The target is the CZB domain-containing protein from Azonexaceae, and the binder is a 68-residue minibinder.

Target sequence: MALNSIDQAILAHHTWVVRFQTAIQGVNRESFNLASARDDTACALGRWLDTPASLALLGPDASQEIKVLHKTFHEIAGDLAEKINRQDALDELELLLGEFENLSGQLVQLLRLAKRRMP

Starting binder, the first reference: MSKKEKRKKRLKRAMRIHEKMHEENREIILEAIEEDPEYTEEYEELLEELKEDYRKGMKQLRKKLKKV

A model of the two together, with the target as the first chain:
């Protein structure tokens, strides 16, 4: 994989947004793995954020802000996966998905700013 | 707004988000090609995978929109 860690993270998190949007429309409505969706430490971004290299690049304030948003992203992803698997009402799913999309946008924006600091 | 109109609006929104994510991913990969041209073949393979996934997803959404 030739992509840097930040680009890989953006692609991966865009994929989560698309997966949930298509799932609520009945496209590719396979069961979600709730443990995987909720676990921020199992994804590549979560692992990268725990490295000394990421802390050196980001600094403590940006590192902490991205970690908080990323953890919240996965908490909401887990909630969405659970509700989709239970076939909860579309209005409830759309409200939570709107929050998820907004959070994803904030996380991606911070990642893009961090990318500008990379050599 | 009727149930039918709500369903169409939801599907069109899903299509717009799918397109936005695809366009952003495409921009990331094209920029990576400019920065690291020695990896162009690997990046072009990734672009084709993303394009195929996008095409399949949009086709499915269009089918559902027609049935509304």
């Amino acid at each position: 994989m030739a992509l840097n860690s930040i680009d890989q993270a953006i692609l991966a998190h865009h994929t989560w947004v698309v997966r949930f949007q298509t799932a609520i429309q009945g496209v590719n409505r396979e069961s979600f793995n709730l443990a995987s969706a909720r676990d921020d430490t199992a994804c590549a971004l979560g692992r990268w954020l725990d490295t000394p290299a990421s802390l050196a690049l980001l600094g403590p304030d940006a590192s902490q802000e991205i970690k908080v948003l990323h953890k919240t992203f996965h908490e909401i992803a887990g909630d969405l996966a659970e509700k989709i698997n239970r076939q909860d009402a579309l209005d409830e799913l759309e409200l939570l998905l709107g929050e998820f999309e907004n959070l994803s946008g904030q996380l991606v924006q911070l990642l893009r700013l961090a990318k500008r600091r990379m050599p | 707004m009727s149930k039918k109109e709500k369903r169409k609006k939801r599907l069109k929104r899903a299509m717009r988000i799918h397109e936005k994510m695809h366009e952003e991913n495409r921009e990331i990969i094209l920029e990576a090609i400019e920065e690291d041209p020695e990896y162009t073949e690997e990046y072009e393979e990734l672009l084709e995978e993303l394009k195929e996934d996008y095409r399949k997803g949009m086709k499915q959404l269009r089918k559902k929109l027609k049935k509304v």

Every structure here is a computed model, and every binding effect described is a prediction rather than a laboratory measurement.

The first variant carried the swap Y43L, in the binder's second helix. Tyr43 had packed on Ala2 and Leu3, in the loop at the start of the target chain. The predicted effect was positive, and the variant became the new reference. Leu43 packed on the same two residues. A likely reason is that a purely nonpolar side chain suits these small, greasy neighbors better than one carrying a hydroxyl.

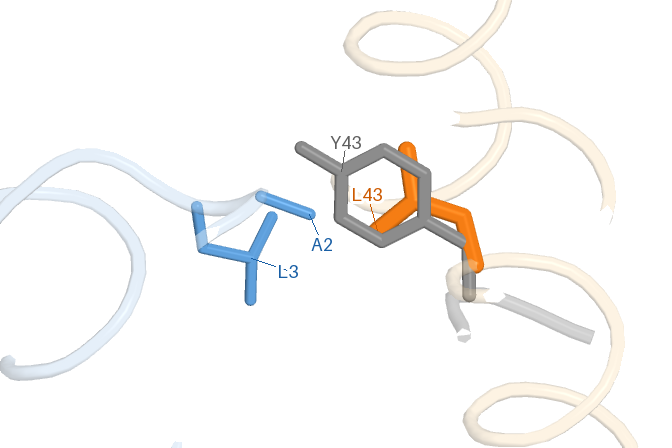
Close-up of Y43L, with the old side chain in gray, the new one in orange and the target's Ala2 and Leu3 in blue. Dashes in these pictures mark polar contacts in a single prediction; the discussion ignores those that don't recur across predictions.

Next came I28V, in the binder's first helix. Ile28 had packed on the target's Asp7, Ile10 and Leu11. The swap was predicted to be harmless, with no real gain either, so the reference stayed as it was. Val28 kept Asp7 and Leu11 but lost Ile10, while the binder's Met21 picked up Val17. Valine is one carbon smaller yet equally nonpolar, which probably explains why so little changed.

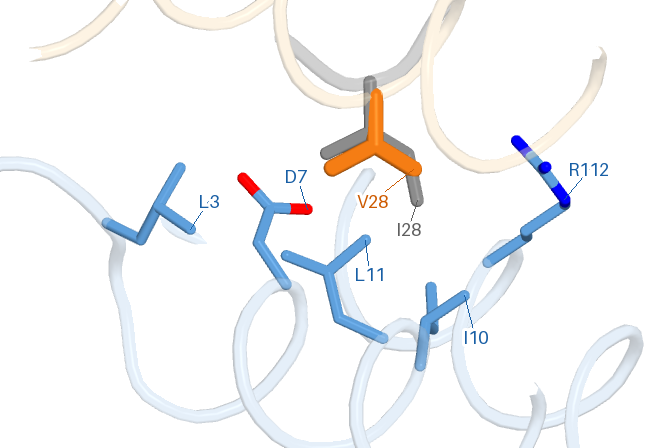
Close-up of I28V, with the target's Leu3, Asp7, Ile10, Leu11 and Arg112.

E24Y also fell in the first helix. Glu24 had both hydrogen-bonded to and packed on the target's His14. Predicted affinity was much lower with tyrosine, and the swap was not kept. The model no longer placed the binder with confidence, so there are no new contacts to read. The likely trouble is that tyrosine is far bulkier than glutamate and has no negative charge to offer this polar spot.

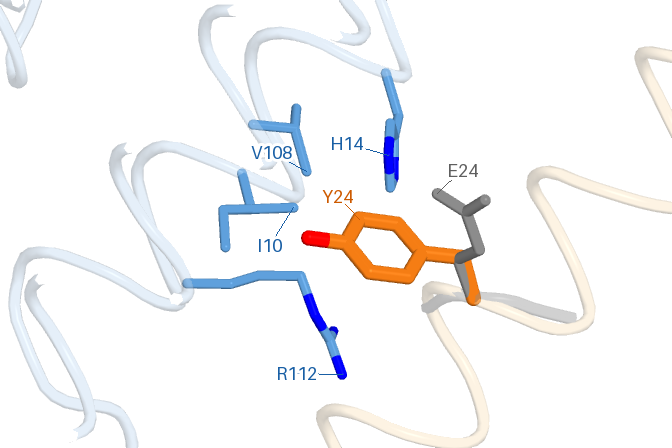
Close-up of E24Y, laid onto the earlier design's pose, with the target's Ile10, His14, Val108 and Arg112.

Two swaps were then made together: R13H in the first helix and Q60G in the second. Arg13 had formed a salt bridge with the target's Glu101, and Gln60 had packed on Val27. The pair was expected to enhance affinity, and both swaps passed into the new reference. His13 hydrogen-bonded to Glu101 and packed on it, whereas Gly60, with no side chain, all but let go of Val27. Elsewhere, the binder's Tyr39 gained packing on Met1 and a hydrogen bond to that residue's backbone. Histidine can still satisfy an acidic partner through its polar ring, but the two swaps were never separated, so neither can claim the gain.

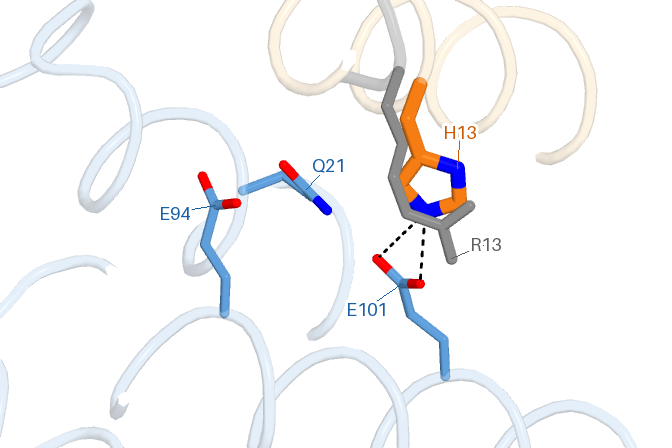
Close-up of R13H, with the target's Gln21, Glu94 and Glu101.

With L61F, attention moved to the second helix, where Leu61 had packed on the target's Gln25 and Val27. The predicted effect was neither positive nor negative, and leucine stayed in the reference. Phe61 held both contacts and reached Thr22 as well. Met21 also gained Val17, but Ala14 lost Gln25 and Asn25 stopped packing on His14. The larger ring's extra contact was probably offset by these losses nearby.

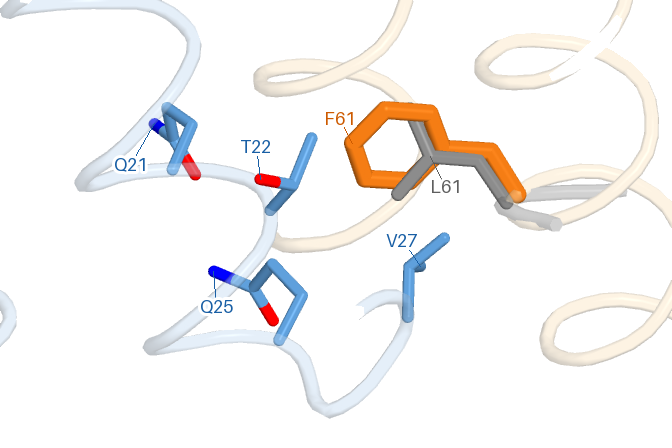
Close-up of L61F, with the target's Gln21, Thr22, Gln25 and Val27.

The next variant joined A14T and I28K, both in the first helix. Ala14 had packed on the target's Gln21 and Gln25, and Ile28 on Asp7, Ile10 and Leu11. Together the swaps were predicted to be severely harmful, and the reference was left unchanged. No reliable placement of the binder came out of the model, so the new side chains have no contacts to report. Putting a charged lysine against Ile10 and Leu11 is the more obvious liability, though the variant cannot show how much A14T contributed.

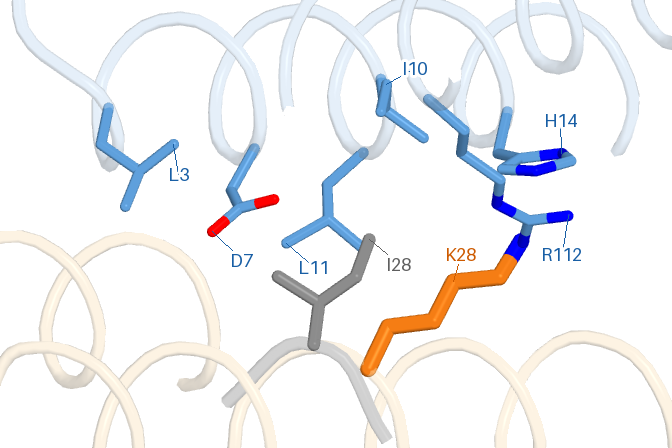
Close-up of I28K, with the target's Leu3, Asp7, Ile10, Leu11, His14 and Arg112.

R10M, in the first helix, was paired with L46F, in the second. Arg10 had packed on the target's Leu90 and Glu94 and formed salt bridges with Asp91 and Glu94; Leu46 had made only marginal contact with Leu3 and Leu11. Predicted affinity was essentially level, and neither swap was carried forward. Met10 kept the packing but, being uncharged, gave up the salt bridges. Phe46 packed on Leu11, while Tyr39 lost its contacts with Met1 and Glu42 its contact with Ala2. Gains and losses may have canceled, but the contacts cannot say which swap did what.

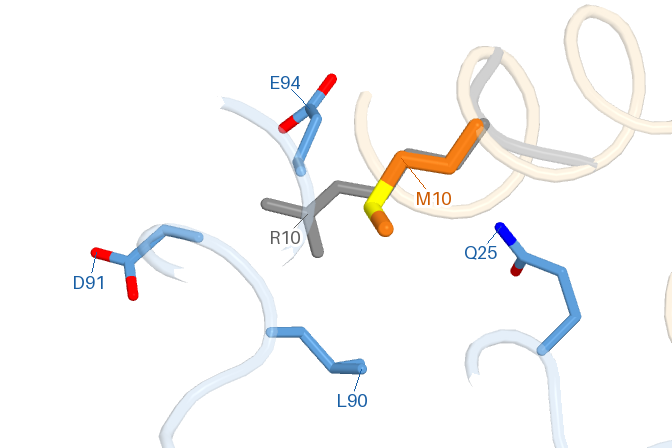
Close-up of R10M, with the target's Gln25, Leu90, Asp91 and Glu94.

K6V followed, near the start of the first helix, where Lys6 had formed a salt bridge with the target's Asp91. The modelled interaction was about as strong as before, so lysine remained. Val6 made no lasting contact with the target at all. Losing a charge pair at no visible cost suggests that this one contributed little, perhaps because it lay at the edge of the interface.

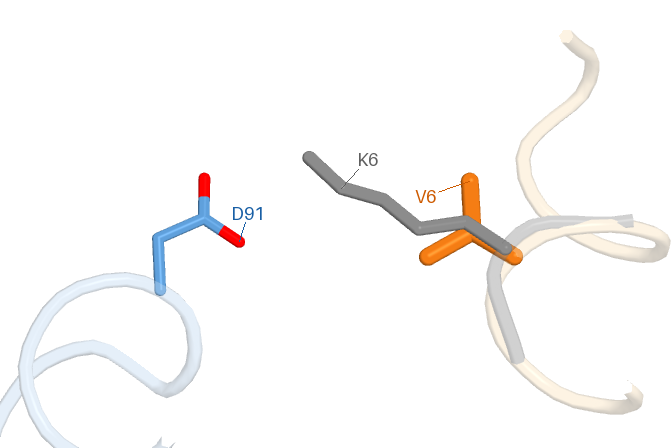
Close-up of K6V, with the target's Asp91.

In H18L, the residue replaced was His18, in the middle of the first helix, which had packed on the target's Val18. This swap was predicted to be helpful, and the variant became the reference. Leu18 kept Val18 and added packing on Thr22. The probable reason is polarity: a nonpolar side chain is a better match for valine than histidine's polar ring.

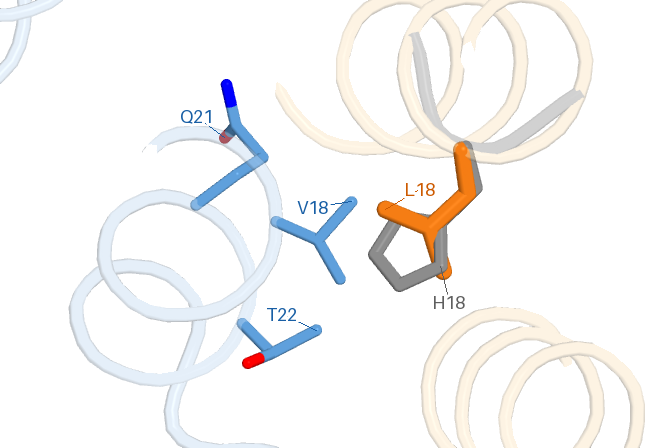
Close-up of H18L, with the target's Val18, Gln21 and Thr22.

I29F and G60A were tested as a pair. Ile29, in the first helix, had packed on the target's Leu3, and Gly60, in the second, had scarcely met Val27. The variant was expected to reduce affinity greatly, and the reference did not change. Phe29 found no stable partner on the target, although Ala60 did pack on Val27. The whole binder shifted: Glu31 exchanged Lys115 for Arg112, Glu35 took up Lys115, Leu46 gained Leu11, and Glu24 lost its salt bridge with Arg112 and Tyr39 its packing on Ala2. Phenylalanine may simply have been too large for the space isoleucine filled, but G60A was present too, so the blame stays shared.

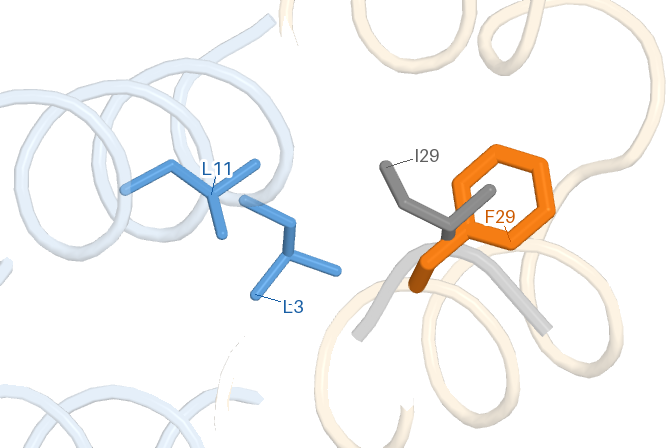
Close-up of I29F, with the target's Leu3 and Leu11.

K6F returned to position 6, where Lys6 now made only slight contact with the target's Asp91. Again the swap was predicted to be harmless but no improvement, and the reference stood. Phe6 had no steady contact with the target, and the salt bridge between Arg10 and Asp91 disappeared. As with valine, the likeliest reading is that the side chain at this position matters little.

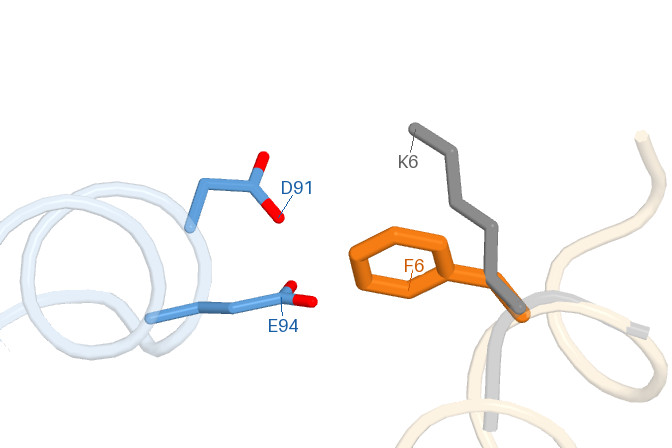
Close-up of K6F, with the target's Asp91 and Glu94.

Y39M changed the loop between the binder's helices, where Tyr39 had packed on the target's Met1 and Ala2. Predicted affinity held steady, and tyrosine was retained. Met39 packed on Ala2 but no longer on Met1. Since methionine is also sizeable and largely nonpolar, it could plausibly cover Ala2 nearly as well.

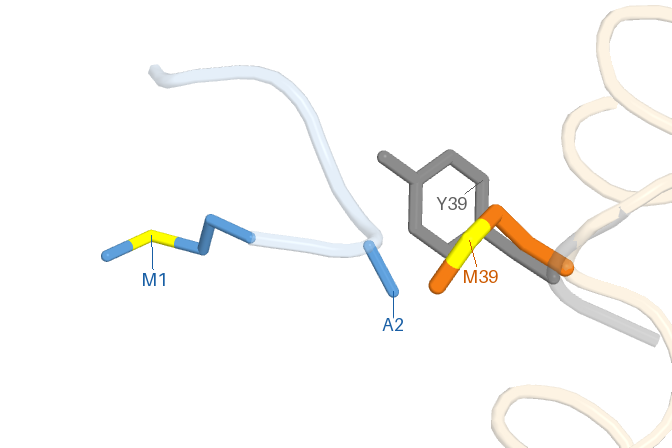
Close-up of Y39M, with the target's Met1 and Ala2.

Y39F altered the same loop residue more gently, removing only the hydroxyl from a side chain that had packed on Met1 and Ala2. The modelled interaction became neither stronger nor weaker, and the reference was kept. Phe39, like Met39, held Ala2 and lost Met1. The hydroxyl therefore seems dispensable here, as does the aromatic ring, given the methionine result.

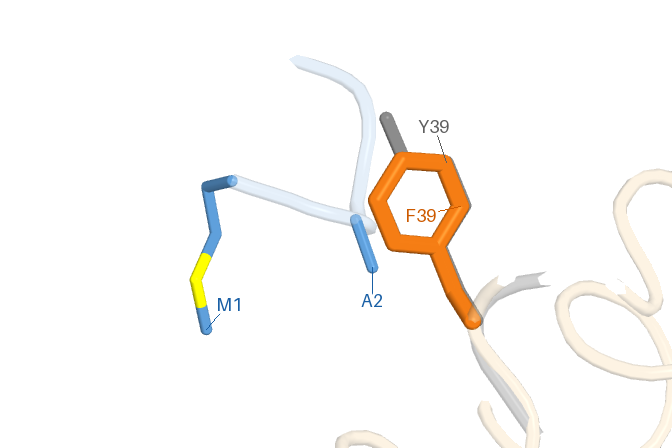
Close-up of Y39F, with the target's Met1 and Ala2.

I17T and E31D came together in the first helix. Ile17 had packed on the target's Glu101, and Glu31 had formed a salt bridge with Lys115. No clear change in affinity was predicted, and neither swap was adopted. Thr17 only grazed Val17, Gln21 and Glu101, and Asp31 made no steady contact, perhaps because its side chain is one carbon shorter. Leu18 gained packing on Gln21, which may have compensated in part.

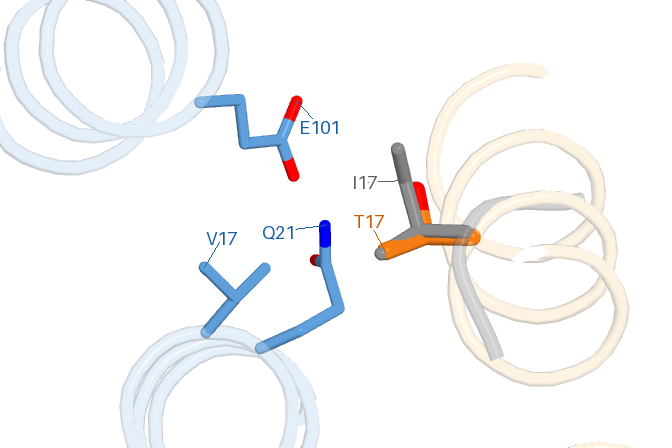
Close-up of I17T, with the target's Val17, Gln21 and Glu101.

Another first-helix pair was E24R with N25L. Glu24 had hydrogen-bonded to and packed on the target's His14 and formed a salt bridge with Arg112; Asn25 had packed on Leu11 and hydrogen-bonded to His14. The predicted effect was strongly negative, and the reference remained in place. Arg24 sat close to Arg112, positive beside positive, which is a likely source of the harm. Leu25 packed on Leu11 and His14 but could not replace the hydrogen bond. Packing of Ala14 on Gln25 and of Ile28 on Leu11 was lost as well, and the swaps' separate shares remain unknown.

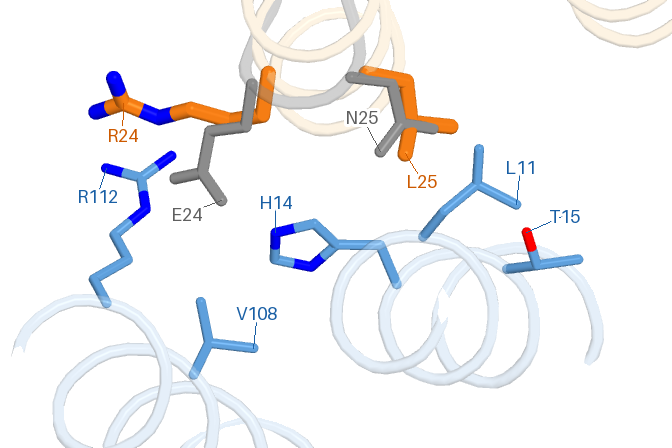
Close-up of E24R and N25L, with the target's Leu11, His14, Thr15, Val108 and Arg112.

R7N, in the first helix, was combined with K64Q, near the end of the second. Arg7's side chain had hydrogen-bonded to both the side chain and the backbone of the target's Gln25, and Lys64 had packed on Gly26 and Val27. The pair was predicted to be neutral and was not taken up. Asn7, a shorter side chain, made no steady contact, while Gln64 formed a hydrogen bond to the backbone of Gly26. That new bond may have balanced the loss, though the contacts do not prove it.

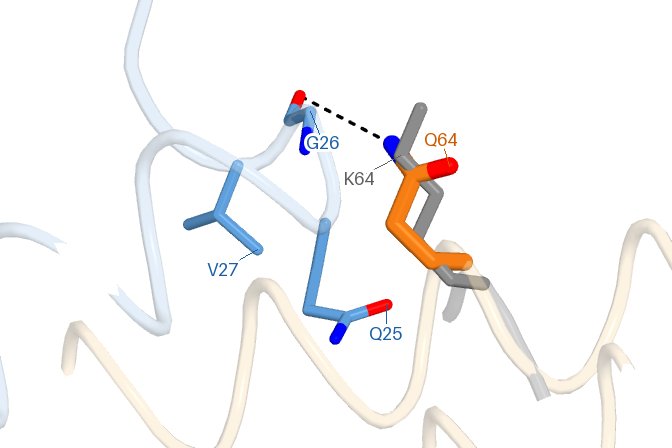
Close-up of K64Q, with the target's Gln25, Gly26 and Val27.

The overall best was therefore the reference set by H18L, which carries Y43L, R13H, Q60G and H18L. Its predicted affinity is far higher than that of the starting binder.

Final binder: MSKKEKRKKRLKHAMRILEKMHEENREIILEAIEEDPEYTEELEELLEELKEDYRKGMKGLRKKLKKV

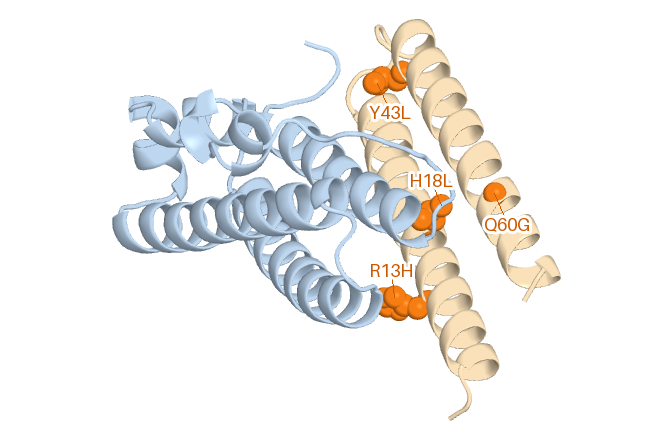
The whole final complex, with the target in pale blue, the binder in pale orange and the side chains that differ from the start as orange spheres.

For this target, the predictions favor a first helix with a nonpolar face flanked by well-placed polar groups. Position 18 does best with leucine, against the target's Val18 and Thr22. Position 28 wants a nonpolar side chain against Asp7, Ile10 and Leu11: isoleucine and valine served equally, while lysine appeared only in a variant that failed badly alongside A14T. Position 24 favors glutamate, which can meet both His14 and Arg112. Tyrosine there was harmful by itself, and arginine was harmful in company with N25L, so bulk and positive charge are both best avoided. In the second helix, leucine at 43 suits Ala2 and Leu3, and either leucine or phenylalanine serves at 61.

Other lessons are less certain. Histidine at 13 pairs well with Glu101, but its benefit was never separated from that of glycine at 60. Isoleucine at 29 is the safer choice, since phenylalanine was tried only with G60A, in a variant that shifted the binder and fared far worse. Positions 6 and 39 tolerated every swap tried, so they offer room for change but little predicted reward. The broader caution is to judge a contact by its surroundings: several salt bridges and hydrogen bonds at the rim vanished without predicted cost, whereas disturbing the center of the first helix was often severely damaging.